Student: The target is the FAD-binding FR-type domain of flavohemoprotein from Photorhabdus laumondii subsp. laumondii.

Target sequence: RGLRPFRINRKEVKSEVICSFEFAPQDGGKVMDYKPGQYLSIYLQDDSFANREIRQYSLTAAPNGSSYRIAIKREPQGIVSNHMHDKMQEGDTVWLTAPRGDFFLD

Starting nanobody, numbered sequentially: QVQLVESGGGLVQVGGSLRLSCVVSGSVSNLPVLGWYRQAPGKRREMVADILRSGITNYAGSVKGRFTISRDNAKKTSYLQMNNVKPEDTGVYYCRLDNLRQYWGQGTQVTVSS

Modelled complex:
């Protein structure tokens, strides 16, 4: 459980500051179900970073059993957001944990 | 301290075959994802194939059925068998190791001639 490698299946530029990303597992397995308000943790390491970076992004699509979708806003000095916007491409590997976060039903 | 060295590139005729090898060396004991990417002049790099330590493989649609990735975990080596090559397969082929940090080889040229 823990970190799993995912492929960027789709990268969609929505604006100069928003990209949407779809991730599918590289291990052929299914993704865990999740509820509204939950988020993914992305773990990213690169030679241009001083340290491993971890960021949380809210899931933006309904569960489908096979992929996750998030939207990433470019932050002016954001290490991960700028790297995802500028350096990551469809086909690249990202390392994710299962969705987390508190959730309250009405 | 981690190095990836590609070999096996060169000139190949349309419809022919070529086998690329990548040896991973240095202080690394776990190779969770090994892959091959390619880049043609003026284009962005693209994933070709990857293989997990478990043996699970993934392929770009443009090469599926023609290329086969494999690995030898004891030798820390990945292989890309390229069959029935097409002109669009021309480019620099890079091997990649991803274990949270991304490592790249320096690339080997593959040129498909008619």
């Amino acid at each position: 459980r823990g970190l799993r490698p995912f492929r960027i299946n789709r990268k969609e530029v929505k604006s100069e500051v928003i990209c949407s990303f779809e991730f599918a597992p590289q291990d052929g397995g299914k993704v865990m179900d999740y509820k509204p308000g939950q988020y993914l943790s992305i773990y990213l390491q690169d030679d241009s970073f001083a340290n491993r970076e971890i960021r949380q992004y809210s899931l933006t699509a309904a569960p489908n059993g096979s992929s996750y979708r998030i939207a990433i806003k470019r932050e002016p000095q954001g290490i991960v957001s700028n790297h995802m916007h500028d350096k990551m491409q469809e086909g690249d590997t990202v390392w994710l944990t299962a969705p987390r976060g508190d959730f309250f039903l009405d | 301290q981690v190095q990836l060295v590609e070999s096996g590139g060169g000139l190949v005729q349309v419809g022919g075959s070529l086998r690329l090898s990548c040896v991973v060396s240095g202080s690394v004991s776990n190779l969770p994802v090994l892959g091959w990417y390619r880049q043609a002049p003026g284009k962005r790099r693209e994933m070709v194939a990857d293989i997990l330590r478990s043996g699970i493989t993934n392929y770009a649609g443009s090469v599926k059925g023609r290329f086969t990735i494999s690995r030898d975990n004891a030798k820390k080596t990945s292989y890309l068998q390229m069959n029935n090559v097409k002109p669009e397969d021309t480019g620099v082929y890079y091997c990649r190791l991803d274990n949270l940090r991304q490592y790249w080889g320096q690339g080997t040229q593959v040129t498909v001639s008619s």

Tutor: The structures and outcomes here all come from computer prediction, with no binding measured.

Student: The first round is I56V+L100I. The binder's I56, in CDR2, rests against target D27. Its L100, in CDR3, touches target L3, Y43 and W95 and makes a backbone hydrogen bond with Q45. Do these changes compromise binding relative to the start?

Tutor: No, they are a predicted improvement, and this becomes the template. V56 still touches D27. I100 loses the Q45 bond but adds target L44 and R52 to its packing. Its branched shape may suit this largely hydrophobic patch, though either change could be responsible.

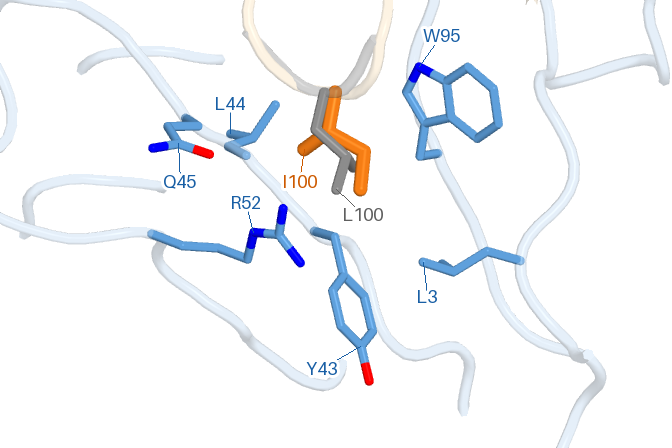
L100I beside target L3, Y43, L44, Q45, R52 and W95, with the old side chain gray, the new one orange and target residues blue. In every panel, a dashed line is a polar contact in that particular model; only those that persist from model to model count as bonds in the text.

Student: Next is D98Y+I100M, both in CDR3. D98 touches target T93 and hydrogen-bonds to W95, while I100 sits in that patch. Is this variant a stronger binder than the template?

Tutor: No, it is predicted to be far weaker, with no reliable binding pose. Tyrosine may crowd the strand carrying T93 and W95, or flexible methionine may fit less snugly.

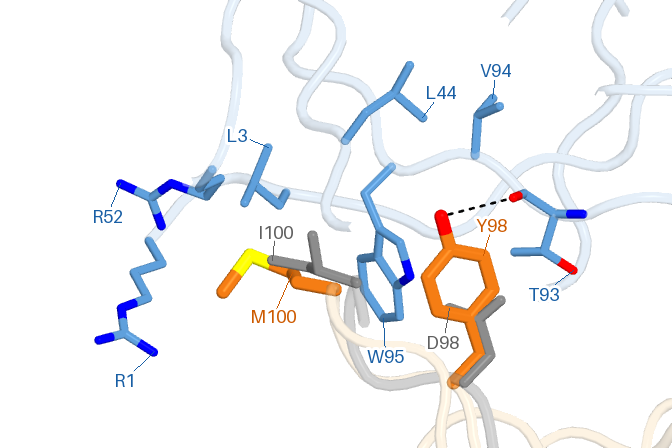
D98Y and I100M near target L3, R52, T93 and W95.

Student: In V33F+L52F, CDR1's V33 contacts target P5 and W95, and CDR2's L52 contacts target Q26 and D27. How would this change the interaction?

Tutor: It would weaken it greatly, according to the model, which cannot place the binder with confidence. There may be too little room for one or both rings.

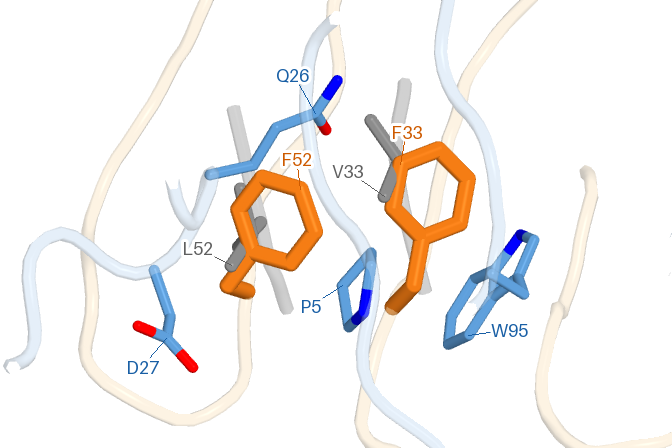
V33F and L52F near target P5, Q26, D27 and W95.

Student: With L52N, the same leucine against target Q26 and D27 becomes an amide. Is that a stronger or weaker binder?

Tutor: Stronger, as computed, so it is the new template. N52 gives up D27 but hydrogen-bonds to Q26. Binder V56 gains a backbone bond to Q26 too, and V33 trades its W95 contact for Q26. An amide probably suits this polar spot because it offers hydrogen bonds that leucine's side chain cannot.

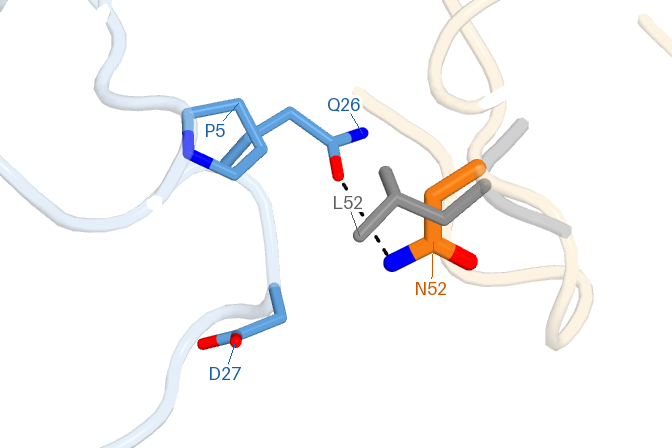
L52N beside target P5, Q26 and D27.

Student: R96, in CDR3, now only grazes target D92 and T93. What is your best estimate of whether R96K strengthens, weakens or preserves binding?

Tutor: Strengthens, by this estimate, and it joins the template. K96 keeps the positive charge and only brushes T93, while binder V33 loses its Q26 contact. The contacts don't explain the gain.

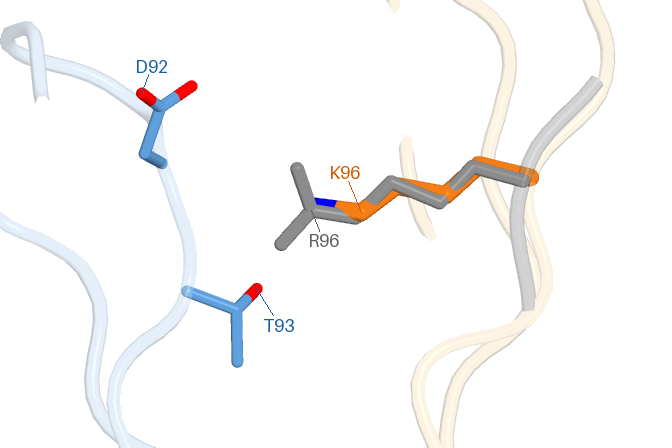
R96K near target D92 and T93.

Student: Now D98N+R101P. D98 holds target T93 and W95, and R101, also in CDR3, lies against target Q45 and forms a salt bridge with D47. Does this compromise binding?

Tutor: Yes, severely in the prediction, and no dependable pose emerges. Both charges disappear, and proline restricts the loop's backbone. Any of these could contribute.

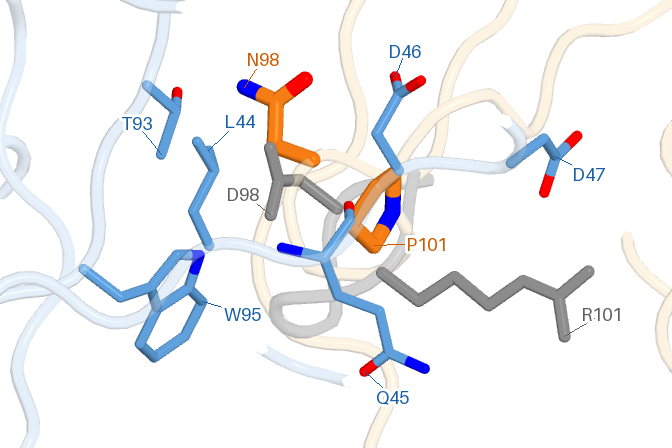
D98N and R101P, laid onto the template's pose, near target Q45, D47, T93 and W95.

Student: N52L swaps the asparagine bonded to target Q26 back to leucine. Is it a stronger binder than the template?

Tutor: No, it is modelled as much weaker. L52 touches Q26 and D27 again and binder V33 regains W95, but the bonds from positions 52 and 56 to Q26 vanish, as does framework R44's contact with target Q89. Hydrogen bonding to Q26 seems worth more than the recovered packing.

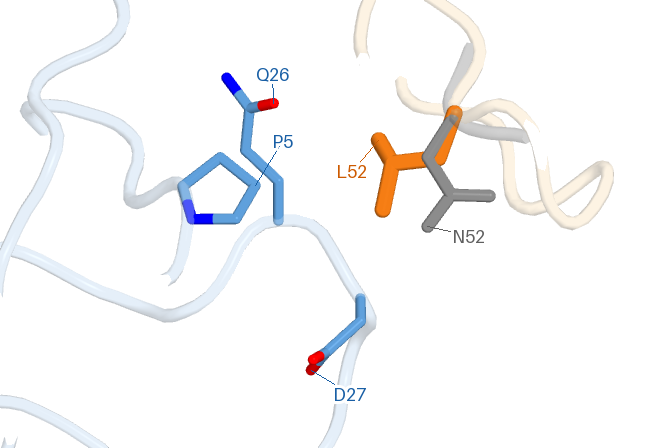
N52L beside target P5, Q26 and D27.

Student: Take D98W+I100Q+Q102Y, all in CDR3. D98 contacts target T93 and W95, I100 nestles among target L3, Y43, R52 and W95, and Q102 skims target Q45, D46 and T93. How would the interaction change?

Tutor: It would be expected to weaken sharply, with no trustworthy pose. Tryptophan replaces a small acid with bulk, and glutamine puts a polar group in a greasy patch. Both are plausible causes, but the three changes can't be separated.

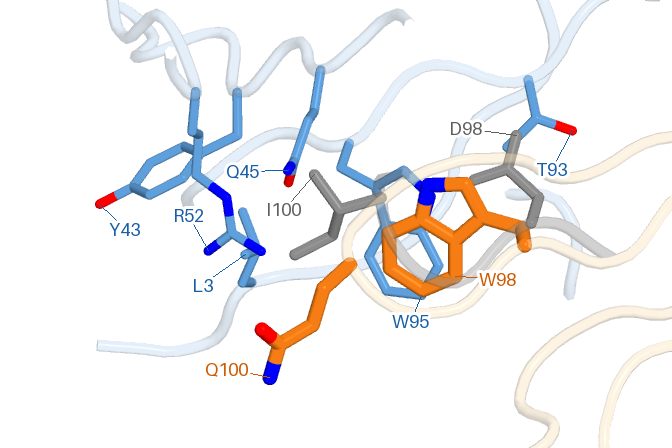
D98W and I100Q, laid onto the template's pose, near target L3, Y43, R52, T93 and W95.

Student: In V56I+D98N+R101P, V56 touches target D27 and bonds to Q26 through its backbone. D98 bonds to target W95, and R101 pairs with target D47. Stronger or weaker?

Tutor: Far weaker by prediction, again without a settled pose. The two CDR3 changes already do this together, so we learn little about V56I.

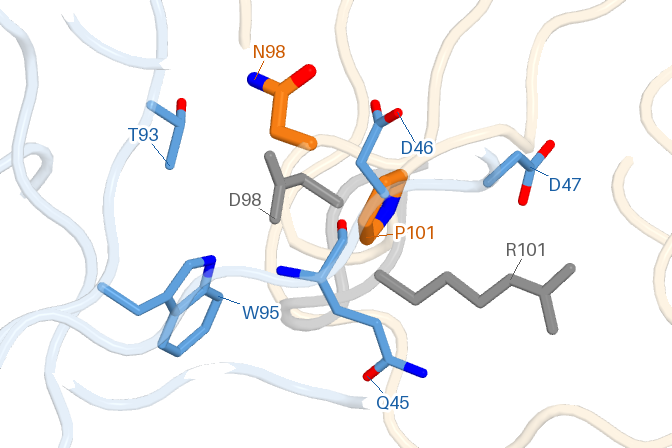
D98N and R101P, laid onto the template's pose, near target Q45, D46, D47, T93 and W95.

Student: I100V trims a carbon from the side chain lying among target L3, Y43, R52 and W95. Would you estimate that it strengthens, weakens or preserves binding?

Tutor: Preserves it, by this estimate, and the template keeps I100. Valine reaches the same four residues, which suggests that either branched hydrophobic side chain covers the patch adequately.

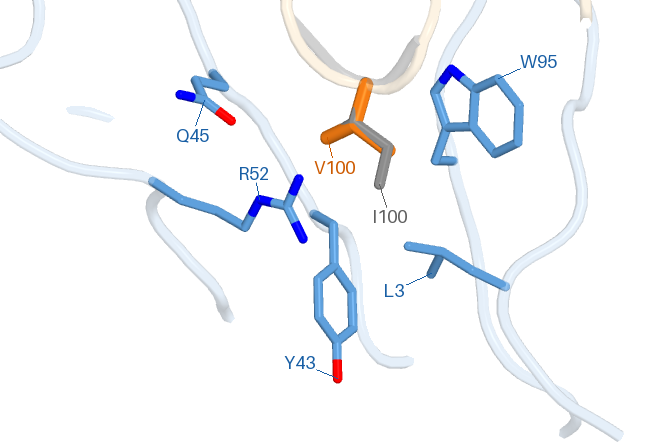
I100V among target L3, Y43, Q45, R52 and W95.

Student: Then comes N58V+R101S. CDR2's N58 hydrogen-bonds to target R7 and the backbone of Q26, while R101 contacts target Q45 and D47. Does this compromise binding?

Tutor: Yes, the computed loss is large, and the pose is uncertain. Valine's side chain cannot hydrogen-bond and serine cannot form a salt bridge, so two polar anchors probably go at once. Their separate importance is unknown.

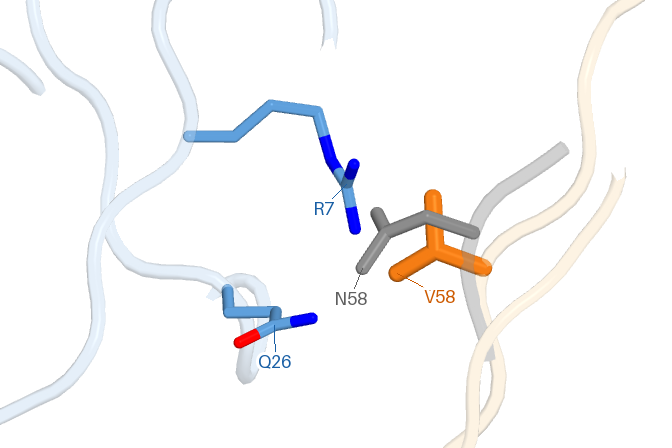
N58V near target R7 and Q26.

Student: P32, in CDR1, leans on target W95. Is the P32L variant a stronger binder?

Tutor: No, it is predicted to be much weaker. L32 still touches W95, and binder V33 and D98 even gain packing there, so the contacts don't account for the loss. Perhaps proline's rigidity holds CDR1 in a useful shape.

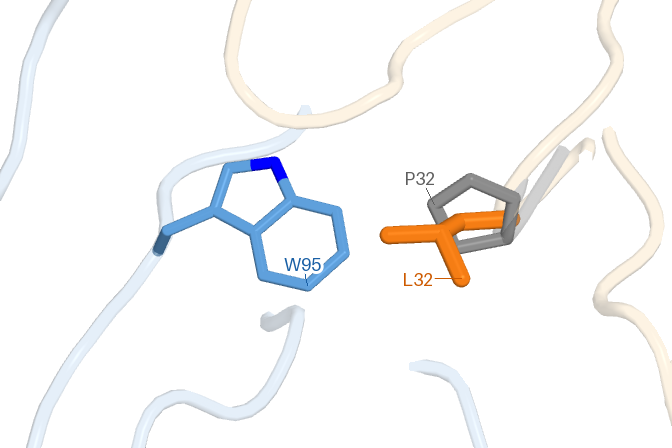
P32L beside target W95.

Student: In V33I+R53E+Q102K, V33 touches target P5, CDR2's R53 has no lasting target contact, and Q102 skims target Q45, D46 and T93. How would these change the interaction?

Tutor: They would strengthen it, the model suggests, and all three enter the template. I33 keeps P5 and reaches Q26. E53 stays out of steady contact, and K102 adds a faint touch on target D47. An extra carbon may fill a gap, and lysine may suit the acidic loop, but no one change can be credited.

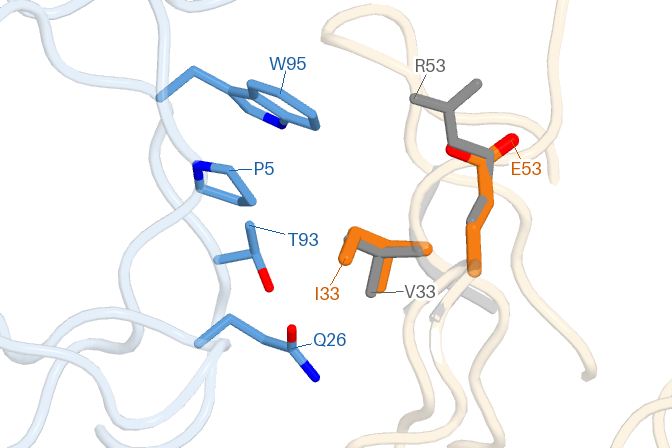
V33I and R53E with target P5, Q26, T93 and W95.

Student: What about N52F+N99D? N52 bonds to target Q26, and CDR3's N99 hardly reaches target W95. Stronger or weaker?

Tutor: Much weaker, as modelled, despite new contacts. F52 lies against target P5, Q26 and D27, while D99 forms a salt bridge with target R1 and a backbone bond to W95. However, position 52's bond to Q26 goes, as do framework bonds from Y37 to target D92 and from R44 to target D86. The ring may nudge the binder out of position, though N99D could share the blame.

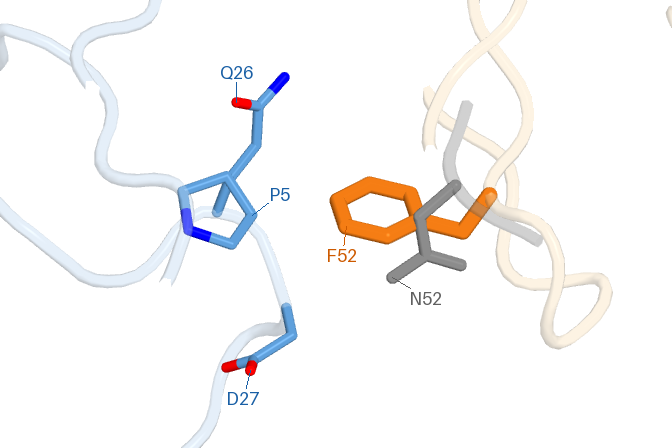
N52F beside target P5, Q26 and D27.

Student: In D50Y+N52T+D98E, CDR2's D50 and N52 both hydrogen-bond to target Q26, and D98 bonds to target W95. Does your best estimate have binding strengthened, weakened or preserved?

Tutor: Greatly weakened, by this estimate, with no convincing pose. All three replacements can hydrogen-bond, but their different lengths and shapes may misplace the bonding groups.

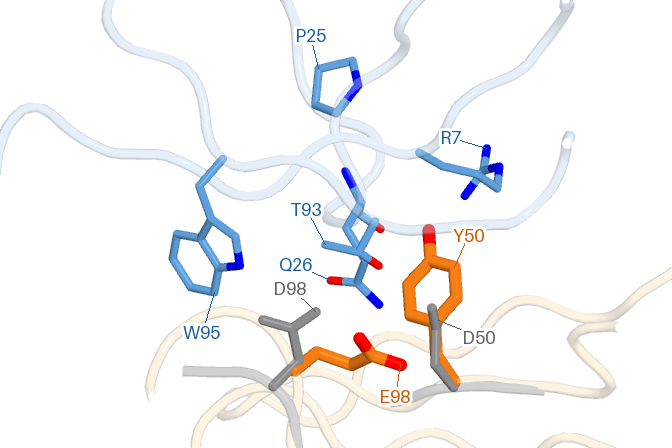
D50Y and D98E, laid onto the template's pose, near target R7, Q26, T93 and W95.

Student: N52Y+K102Y replaces the asparagine bonded to target Q26 and the lysine brushing target Q45, D46, D47 and T93. Does it compromise binding?

Tutor: Yes, heavily in the prediction, and the binder has no clear placement. Every variant with a ring at 52 has fared poorly, which hints at crowding, although each also carries another change.

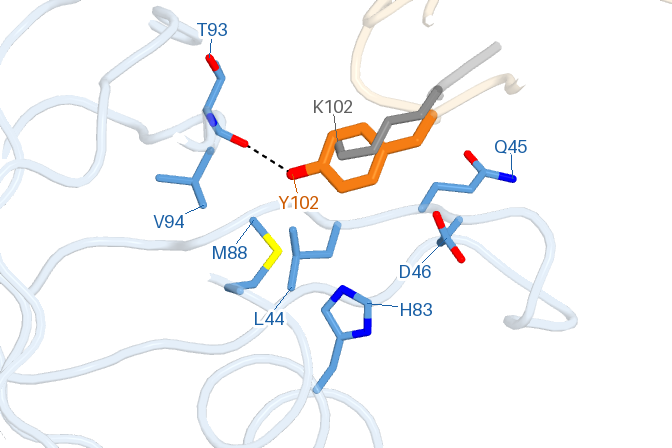
K102Y near target Q45, D46 and T93.

Student: D98N alone turns the acid contacting target T93 and W95 into an amide. Is it a stronger binder than the template?

Tutor: No, it is computed to be far weaker. N98 hydrogen-bonds to T93 instead of W95. Binder D50 gains a salt bridge with target R7, and N99 a backbone bond to W95, but Y37 loses its bond to target D92 and R44 loses those to the backbone of target D86 and K87. The size barely changes, so the carboxylate itself probably matters. This change could also be enough to explain both earlier losses that include it.

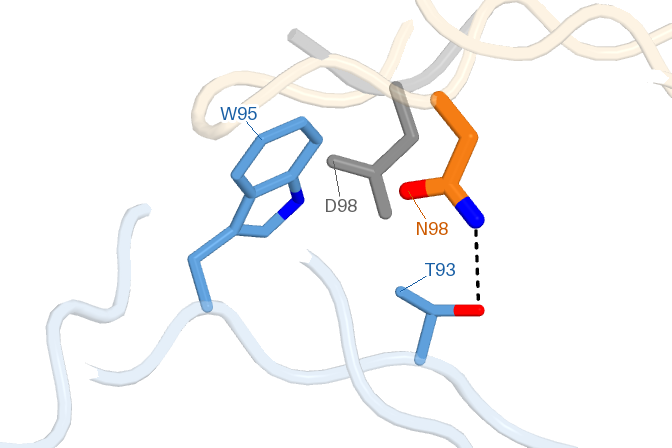
D98N beside target T93 and W95.

Student: Which design comes out best overall?

Tutor: The one carrying V33I+L52N+R53E+I56V+R96K+L100I+Q102K. It has a confidently modelled interface and is predicted to bind far better than the start.

Its sequence is: QVQLVESGGGLVQVGGSLRLSCVVSGSVSNLPILGWYRQAPGKRREMVADINESGVTNYAGSVKGRFTISRDNAKKTSYLQMNNVKPEDTGVYYCKLDNIRKYWGQGTQVTVSS

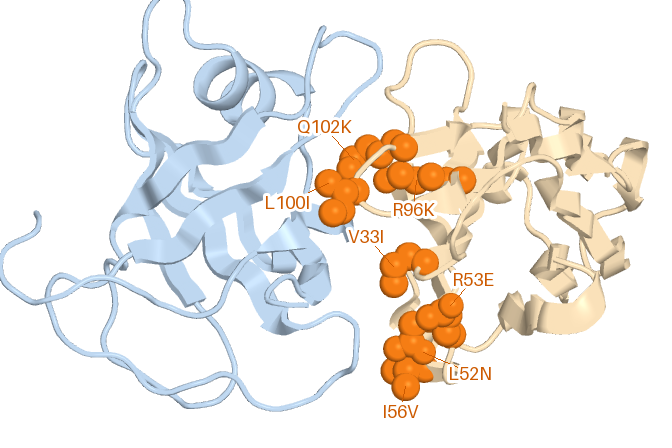
The final complex, with the target pale blue, the binder pale orange and side chains that differ from the start as orange spheres.

Student: So what does this target want from a binder?

Tutor: The predictions favor compact polar side chains around target Q26: the binder's D50, N58 and especially N52. At target W95 they favor proline at 32 and aspartate at 98, each costly to replace on its own. Position 100 suits a branched hydrophobic residue, isoleucine or valine, against target Y43, R52 and W95.

In support, the binder's I33 covers target P5, R101 lies along target Q45, and lysine is preferred to arginine at 96. Framework Y37, R44, R45 and M47, never varied, hold the target stretch from D86 to D92.

The predictions argue against leucine at 32 or 52 and against neutralizing D98. Aromatic rings at 33, 50, 52, 98 or 102 and replacements of N58 or R101 also look risky, though these appear only in combinations. Extra packing is not enough when it comes at the cost of the hydrogen bonds to target Q26 and W95.